# Editing a minibinder against Bacillus LexA repressor

This site on the Bacillus LexA repressor poses a problem of mixed chemistry. Its helices expose acidic side chains, while the N-terminal loop interleaves arginines with hydrophobic residues, and a 94-residue minibinder has to accommodate both. None of these binders has been made or assayed, so every structure and binding effect here is a prediction.

Target sequence: MGIKRFVRRIPFNGGMTMLTEREQDALECIMGYMEEFGFAPSVRDMASRMYVSHKTAHRYLLQLESKGRIKRLHHRPRAIQLY

Starting binder: MPLSRELRRALRRLERELLRRLRRRLGRRRVRRAAVRPFRAARGRIQFWARVTRADGRIALYAMLVRPAPVEEDVEAVRELVDAAVEEVVREAS

Predicted complex (target, then binder):
Amino acid sequence: MGIKRFVRRIPFNGGMTMLTEREQDALECIMGYMEEFGFAPSVRDMASRMYVSHKTAHRYLLQLESKGRIKRLHHRPRAIQLY
Amino acid sequence: MPLSRELRRALRRLERELLRRLRRRLGRRRVRRAAVRPFRAARGRIQFWARVTRADGRIALYAMLVRPAPVEEDVEAVRELVDAAVEEVVREAS
Repeated sequence: MGIKRFVRRIPFNGGMTMLTEREQDALECIMGYMEEFGFAPSVRDMASRMYVSHKTAHRYLLQLESKGRIKRLHHRPRAIQLY
Repeated sequence: MPLSRELRRALRRLERELLRRLRRRLGRRRVRRAAVRPFRAARGRIQFWARVTRADGRIALYAMLVRPAPVEEDVEAVRELVDAAVEEVVREAS
């Protein structure tokens, strides 16, 4: 299997809250999942993909949301807006 | 399926190697962080990511999807990913 490259630039960094390394891992997990499947991962999907507990994955989602990096659309399953 | 302890240890070593190689080539002030991460993928596969965060906040991300394999083969695949990430980041910074 070959190497797939994603080059991501932060288009706006001036006002954004910094993420911890694990929060960044979680954001990239969400991005990669959405690129692969076309819809957002559940907490269970994140936990599985990141090799962490359900509680830990849920905490990362909350942290990303509180820092303004994602917005979950609770009335739409598997919908996440990325900023 | 949990990641083996051997694989986790190898990923941490390759992460340190990635950071060291980038800083040697570009100087310490240009590279803030490097990470090597496993993500479980469908059908028993693993996706490995190399992430490079530059001092200006730009992030370069390189991924590799591998089939289920013994730890030695996974480590070799991640080494190839790290090698590619070093060369790509250096080329982009030059």

Initially, the binder's first two strands face the target's helices, and its third strand meets the N-terminal loop. Each variant is built on the current lead and compared with it.

## Phe39 to Tyr, Glu80 to Ser, Glu92 to Ile

Changing binder Phe39 to Tyr, Glu80 to Ser and Glu92 to Ile is predicted to be advantageous. On strand 1, the tyrosine still rests against target Cys29 and Met50, and adds hydrogen bonds to Glu28 and the Asp25 backbone. On helix 2, Ser80 loses a faint contact with target Ile3, and Ile92 gives up a salt bridge to target Arg5. The tyrosine hydroxyl may supply the gain, but its effect is not isolated. This variant becomes the current lead.

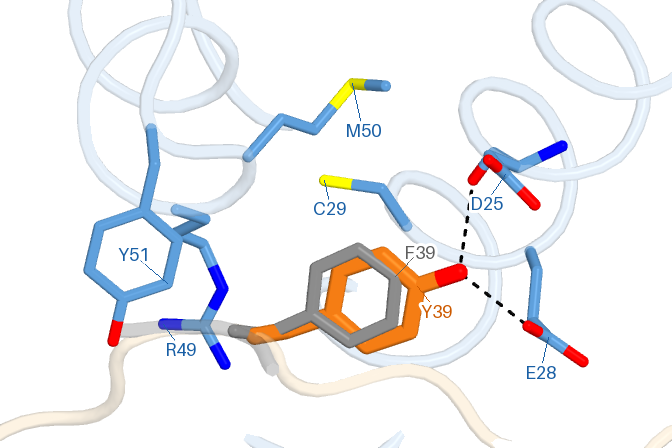
Binder Phe39 to Tyr, with the old side chain gray, the new one orange and target residues, including Asp25, Glu28, Cys29 and Met50, blue. Throughout, dashed lines are the polar contacts of just the one model drawn; the text follows the consensus of the predictions, so the two can differ.

## Ser80 to Glu, Glu88 to Asp

With binder Ser80 to Glu and Glu88 to Asp, predicted affinity rises. Neither helix 2 position has a steady partner beforehand, but in a shifted pose they form salt bridges to target Arg5 and Arg9, respectively. Matching the loop's positive charge is a plausible explanation. Both edits carry forward.

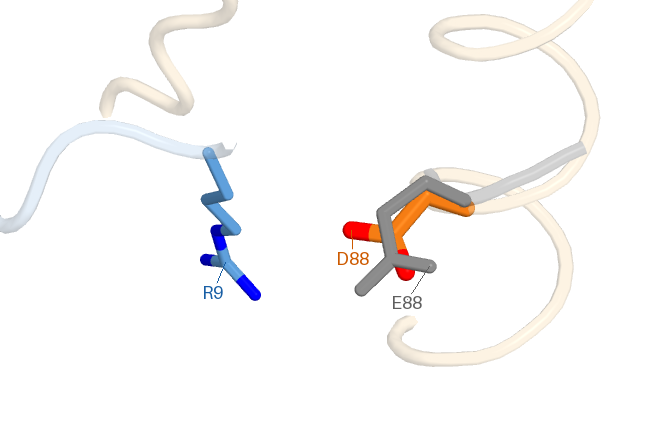
Binder Glu88 to Asp beside target Arg9, with the old binder overlaid on the new pose.

## Glu73 to Asn, Asp88 to His

Binder Glu73 to Asn with Asp88 to His is predicted to destabilize the complex severely. Position 73 loses a backbone hydrogen bond with target Arg5. As the pose shifts, His88 lies against that arginine instead of pairing with target Arg9. Removing acids probably leaves helix 2 less suited to the basic loop.

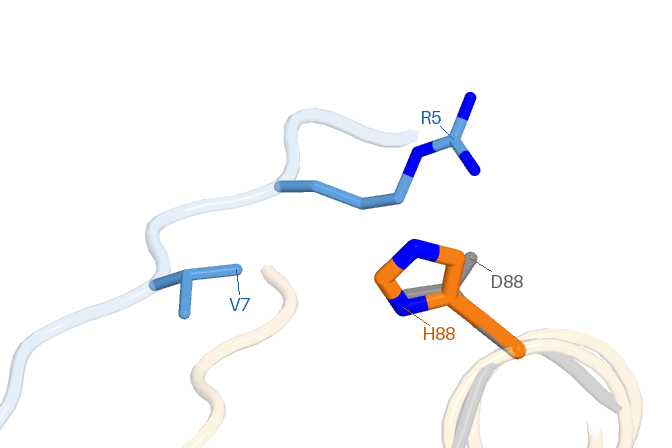
Binder Asp88 to His near target Arg5 and Val7, with the old binder overlaid on the new pose.

## Leu3 to Val, Arg40 to His

Predicted affinity falls sharply with binder Leu3 to Val and Arg40 to His. In the current lead, both residues touch target Tyr51, and Arg40 also hydrogen-bonds to target Ser48 and Arg49. Shorter side chains may not reach across this patch, though the variant cannot be placed reliably enough to tell.

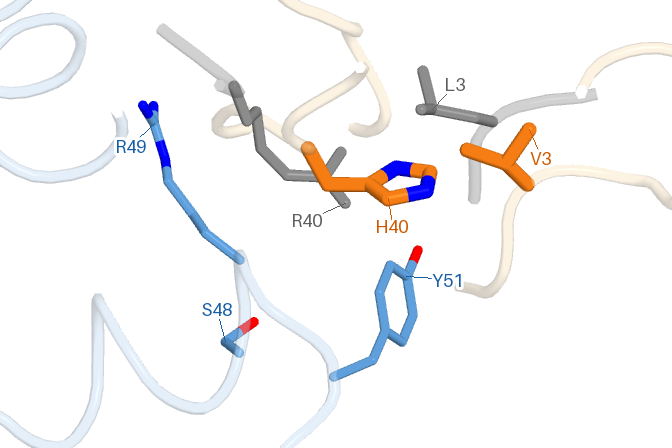
Binder Arg40 to His and Leu3 to Val, with target Ser48, Arg49 and Tyr51.

## Trp49 to Phe, Glu73 to Arg

Changing binder Trp49 to Phe and Glu73 to Arg is predicted to be damaging. The smaller ring on strand 2 stays against target Glu28 but exchanges Ile10 for Phe6 and Gly32. Binder position 73 lets go of target Arg5, and binder Asp88 loses its salt bridge. Either altered ring packing or added positive charge near the loop could be responsible.

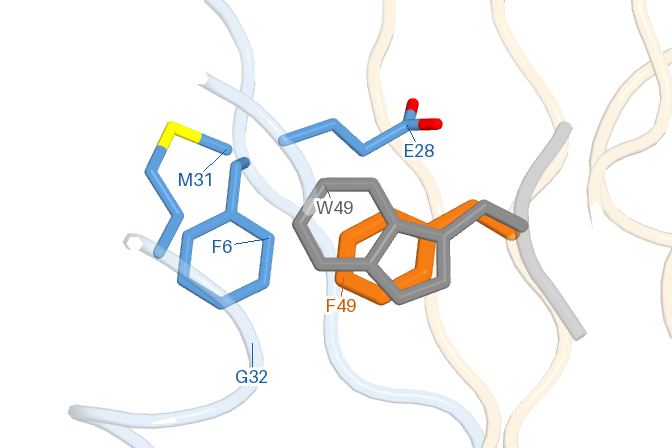
Binder Trp49 to Phe among target Phe6, Glu28, Met31 and Gly32, with the old binder overlaid on the new pose.

## Ala63 to Lys, Ala77 to Phe

Binder Ala63 to Lys and Ala77 to Phe greatly decrease predicted affinity. Position 63, on strand 3, switches its backbone pairing from target Arg8 to Lys4, and position 77 leaves target Arg5. Binder Tyr39 also loses its hydrogen bond to target Glu28. The alanines may allow a close approach that bulkier residues prevent.

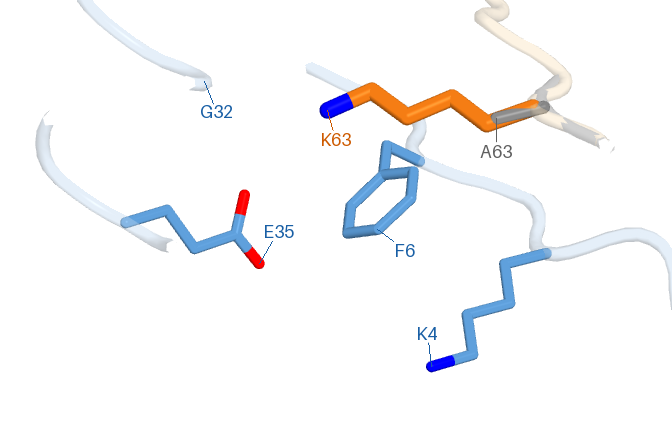
Binder Ala63 to Lys near target Lys4, Phe6, Gly32 and Glu35, with the old binder overlaid on the new pose.

## Arg40 to Leu, Leu61 to Val

Together, binder Arg40 to Leu and Leu61 to Val are predicted to be very damaging. Leu40 preserves the backbone bonds with target Arg49, but the hydrogen bonds to Ser48 disappear. Binder Leu61 nestles against target Ile10, Phe12 and Glu28, whereas valine loses that packing and moves its backbone pairing from Ile10 to Arg8. Both losses could contribute.

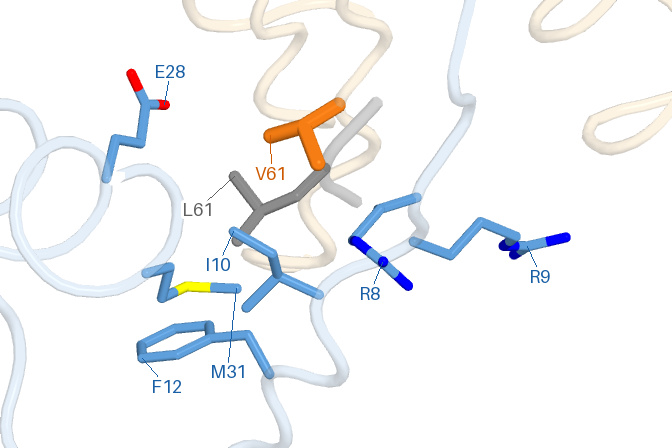
Binder Leu61 to Val, with target residues including Arg8, Ile10, Phe12 and Glu28.

## Arg40 to Asn, Tyr62 to Leu, Ala77 to Met

Predicted affinity falls steeply with binder Arg40 to Asn, Tyr62 to Leu and Ala77 to Met. In the current lead, these positions meet the target at the Ser48 patch, Arg9 and Arg5, respectively. No dependable pose emerges for the variant, so contacts cannot reveal which edit matters.

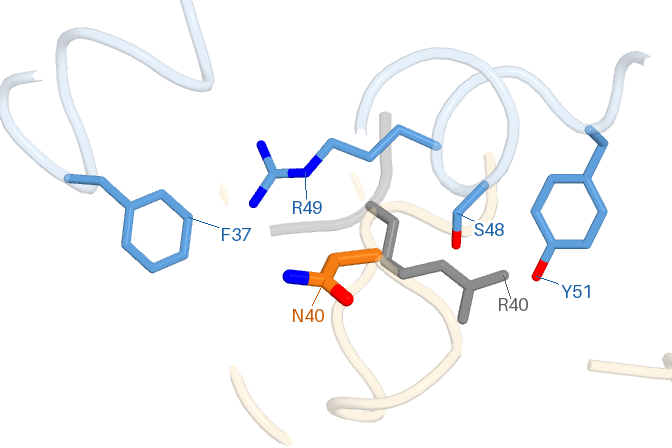
Binder Arg40 to Asn, with target Phe37, Ser48, Arg49 and Tyr51.

## Ile59 to Leu, Val66 to Pro

Binder Ile59 to Leu plus Val66 to Pro is predicted to destabilize the complex greatly. Ile59 touches target Phe12, while Val66 has no consistent partner. Proline lacks an amide hydrogen and could distort strand 3, but that remains conjecture because the variant's placement is uncertain.

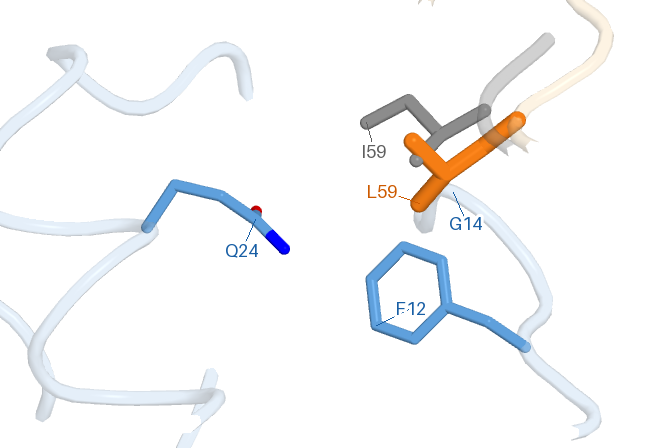
Binder Ile59 to Leu near target Phe12, Gly14 and Gln24, with the variant overlaid on the earlier pose.

## Leu3 to Ala, Arg67 to Leu

With binder Leu3 to Ala and Arg67 to Leu, predicted affinity decreases sharply. Alanine removes most of the side chain that meets target Tyr51. Binder Arg67 sits in a loop without lasting target contact, and the new pose is too uncertain to explain the result.

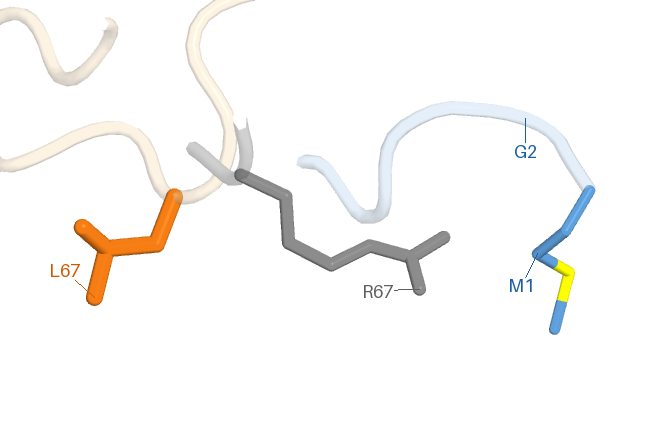
Binder Arg67 to Leu near target Met1 and Gly2, with the variant overlaid on the earlier pose.

## Leu3 to Ile, Glu80 to Lys

Predicted affinity falls with binder Leu3 to Ile and Glu80 to Lys. The isoleucine still reaches target Tyr51, but the lysine forfeits the salt bridge to target Arg5 and only grazes target Ile3 in a shifted pose. Charge reversal looks the likelier cause, although the edits are not separated.

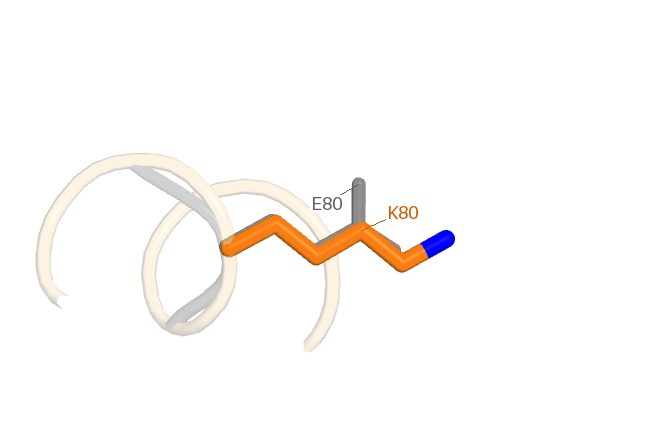
Binder Glu80 to Lys, with the old binder overlaid on the new pose and no target residue near enough to draw.

## Ala42 to Tyr, Ala60 to Tyr

Changing binder Ala42 to Tyr and Ala60 to Tyr is predicted to be highly damaging. The rings find target Phe37 and Val7, respectively, but the pose shifts. Target Glu36 loses its hydrogen bond with binder position 42 and its salt bridge with binder Arg45, and binder Ile59 leaves target Phe12. The added bulk seems to displace useful contacts.

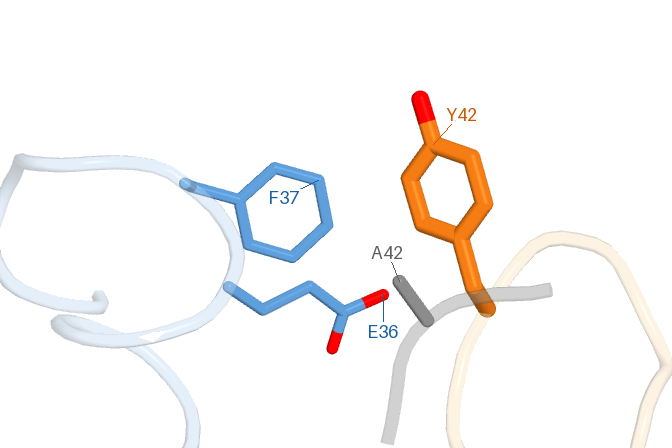
Binder Ala42 to Tyr beside target Glu36 and Phe37.

## Arg40 to Lys, Leu61 to Phe, Asp74 to Ala

Binder Arg40 to Lys, Leu61 to Phe and Asp74 to Ala are predicted to destabilize the complex. Lysine retains the charge and backbone bonds but not the hydrogen bonds to target Ser48, suggesting a role for arginine's guanidinium group. Phe61 trades target Ile10 and Phe12 for Met31 and pairs with the Val7 backbone. Binder position 74 has no regular partner in either form.

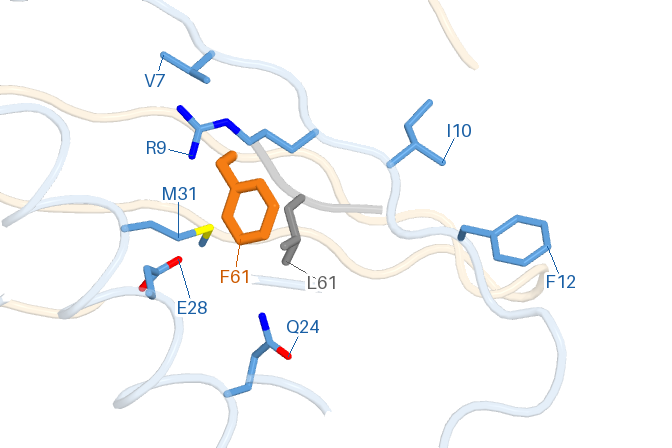
Binder Leu61 to Phe, with target residues including Val7, Ile10, Phe12, Glu28 and Met31.

## Met64 to Phe, Ala69 to Ile, Ala84 to Ile

Predicted affinity decreases greatly with binder Met64 to Phe, Ala69 to Ile and Ala84 to Ile. Positions 64 and 84 both leave target Val7, the former now touching target Ile3 and Arg5 and the latter Arg5. Binder position 69 remains uninvolved. Bulkier side chains may push the target loop out of place.

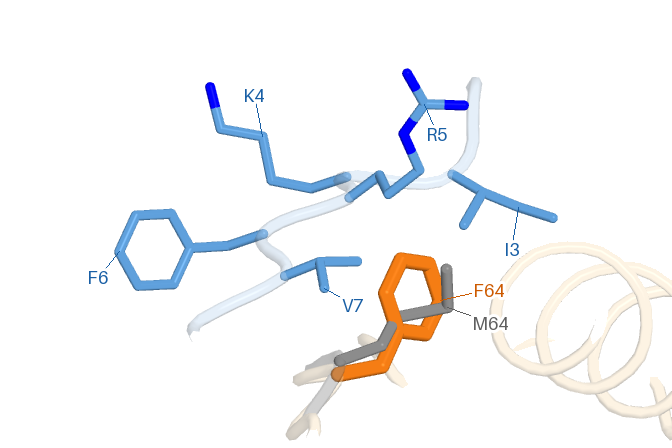
Binder Met64 to Phe alongside target Ile3 through Val7.

## Arg37 to Lys, Arg51 to Tyr

Binder Arg37 to Lys with Arg51 to Tyr is predicted to be severely damaging. Lys37 keeps a salt bridge to target Asp25. On strand 2, binder Arg51 bridges target Glu21, Asp25 and Glu28, whereas tyrosine engages only Glu28, in a different pose. A neutral ring is probably a poor substitute for a cation in this acidic cluster.

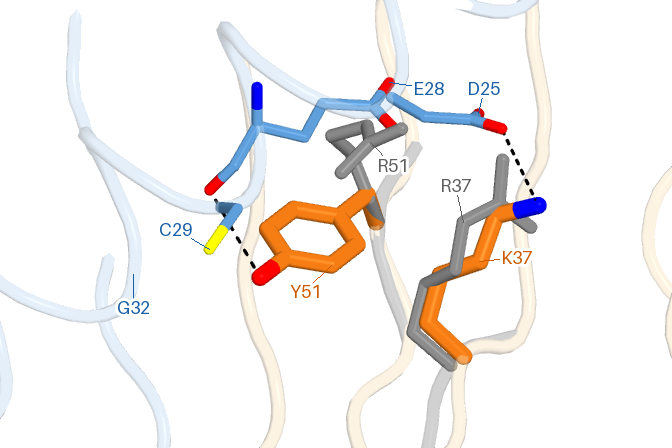
Binder Arg51 to Tyr and Arg37 to Lys near target Asp25, Glu28, Cys29 and Gly32, with the old binder overlaid on the new pose.

## Val82 to Met, Ile92 to Glu

With binder Val82 to Met and Ile92 to Glu, predicted affinity increases. Where isoleucine only brushes target Arg9, glutamate forms a salt bridge alongside binder Asp88. The starting residue thus returns with a new partner, having originally paired with target Arg5. Binder position 82 makes no steady contact before or after, though an indirect contribution is possible. Both edits join the current lead.

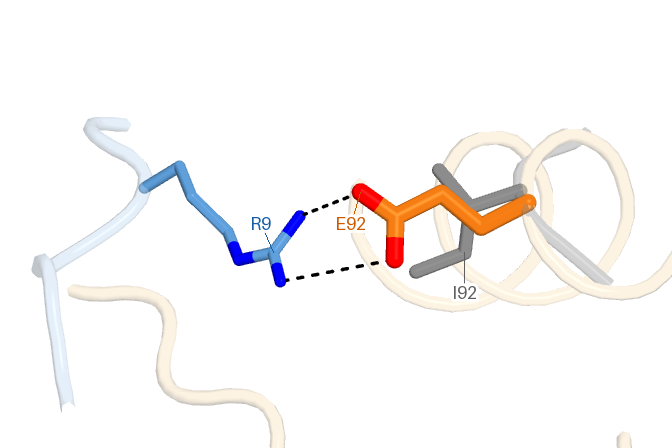
Binder Ile92 to Glu beside target Arg9.

## Ala63 to Arg, Ala84 to Leu

Changing binder Ala63 to Arg and Ala84 to Leu is predicted to destabilize the complex strongly. Arg63 gains a salt bridge to target Glu35 but loses backbone pairing with target Arg8 and packing against Ile10. Binder Leu84 leaves target Val7, and binder Tyr39 separates from target Glu28. Enlarging these alanines again appears to disrupt a close fit.

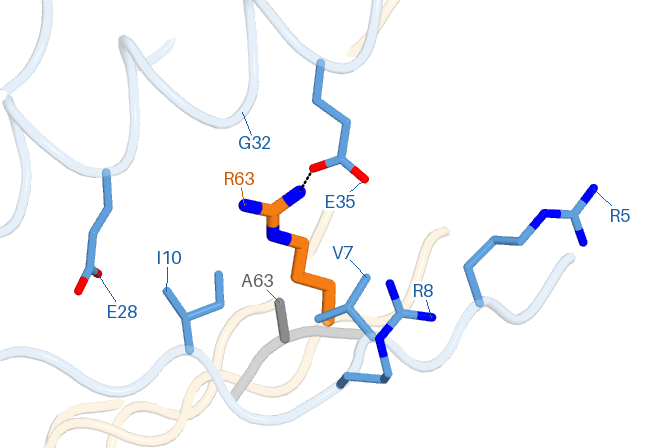
Binder Ala63 to Arg, with target residues including Val7, Arg8, Ile10 and Glu35.

## The best design

The best design carries Phe39 to Tyr, Val82 to Met and Glu88 to Asp, with Glu80 and Glu92 restored. Its predicted affinity is far higher than the starting binder's, and its interface is modelled with confidence.

Final binder: MPLSRELRRALRRLERELLRRLRRRLGRRRVRRAAVRPYRAARGRIQFWARVTRADGRIALYAMLVRPAPVEEDVEAVRELMDAAVEDVVREAS

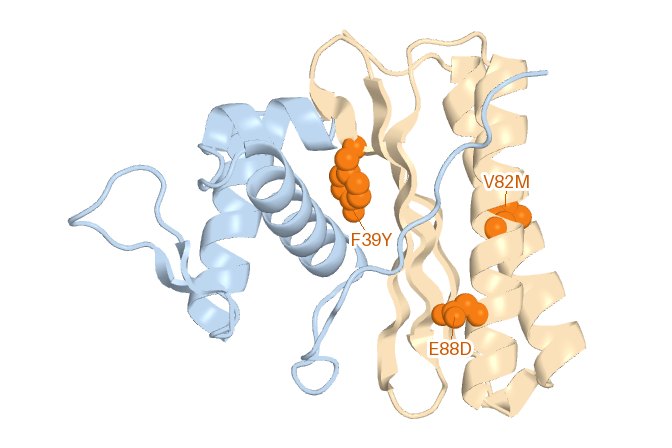
The final complex, with the target pale blue, the binder pale orange and side chains that differ from the start as orange spheres.

## What this target wants from a binder

The predictions favor opposite charges on separate parts of the binder. Strand arginines at 33, 37 and 51 face the target's Glu21, Asp25 and Glu28 cluster, and binder Arg45 meets target Glu36. On helix 2, Glu80 pairs with target Arg5, while Asp88 and Glu92 share target Arg9.

They also favor side chains that combine packing with hydrogen bonding: binder Tyr39 at target Asp25 and Glu28, and binder Arg40 at target Ser48. Binder Trp49, Ile59 and Leu61 provide hydrophobic cover for the target's Ile10 and Phe12 patch, as binder Leu3 does for target Tyr51. The backbones of binder Leu61 and Ala63 pair with target Ile10 and Arg8.

Because the edits come in groups, individual preferences remain inferences. The predictions argue against enlarging binder alanines 42, 60, 63, 77 and 84, replacing Arg40 or Arg51, putting proline in strand 3, or turning helix 2 acids into bases. Even a new salt bridge or aromatic contact can accompany lower predicted affinity when the surrounding fit is disturbed.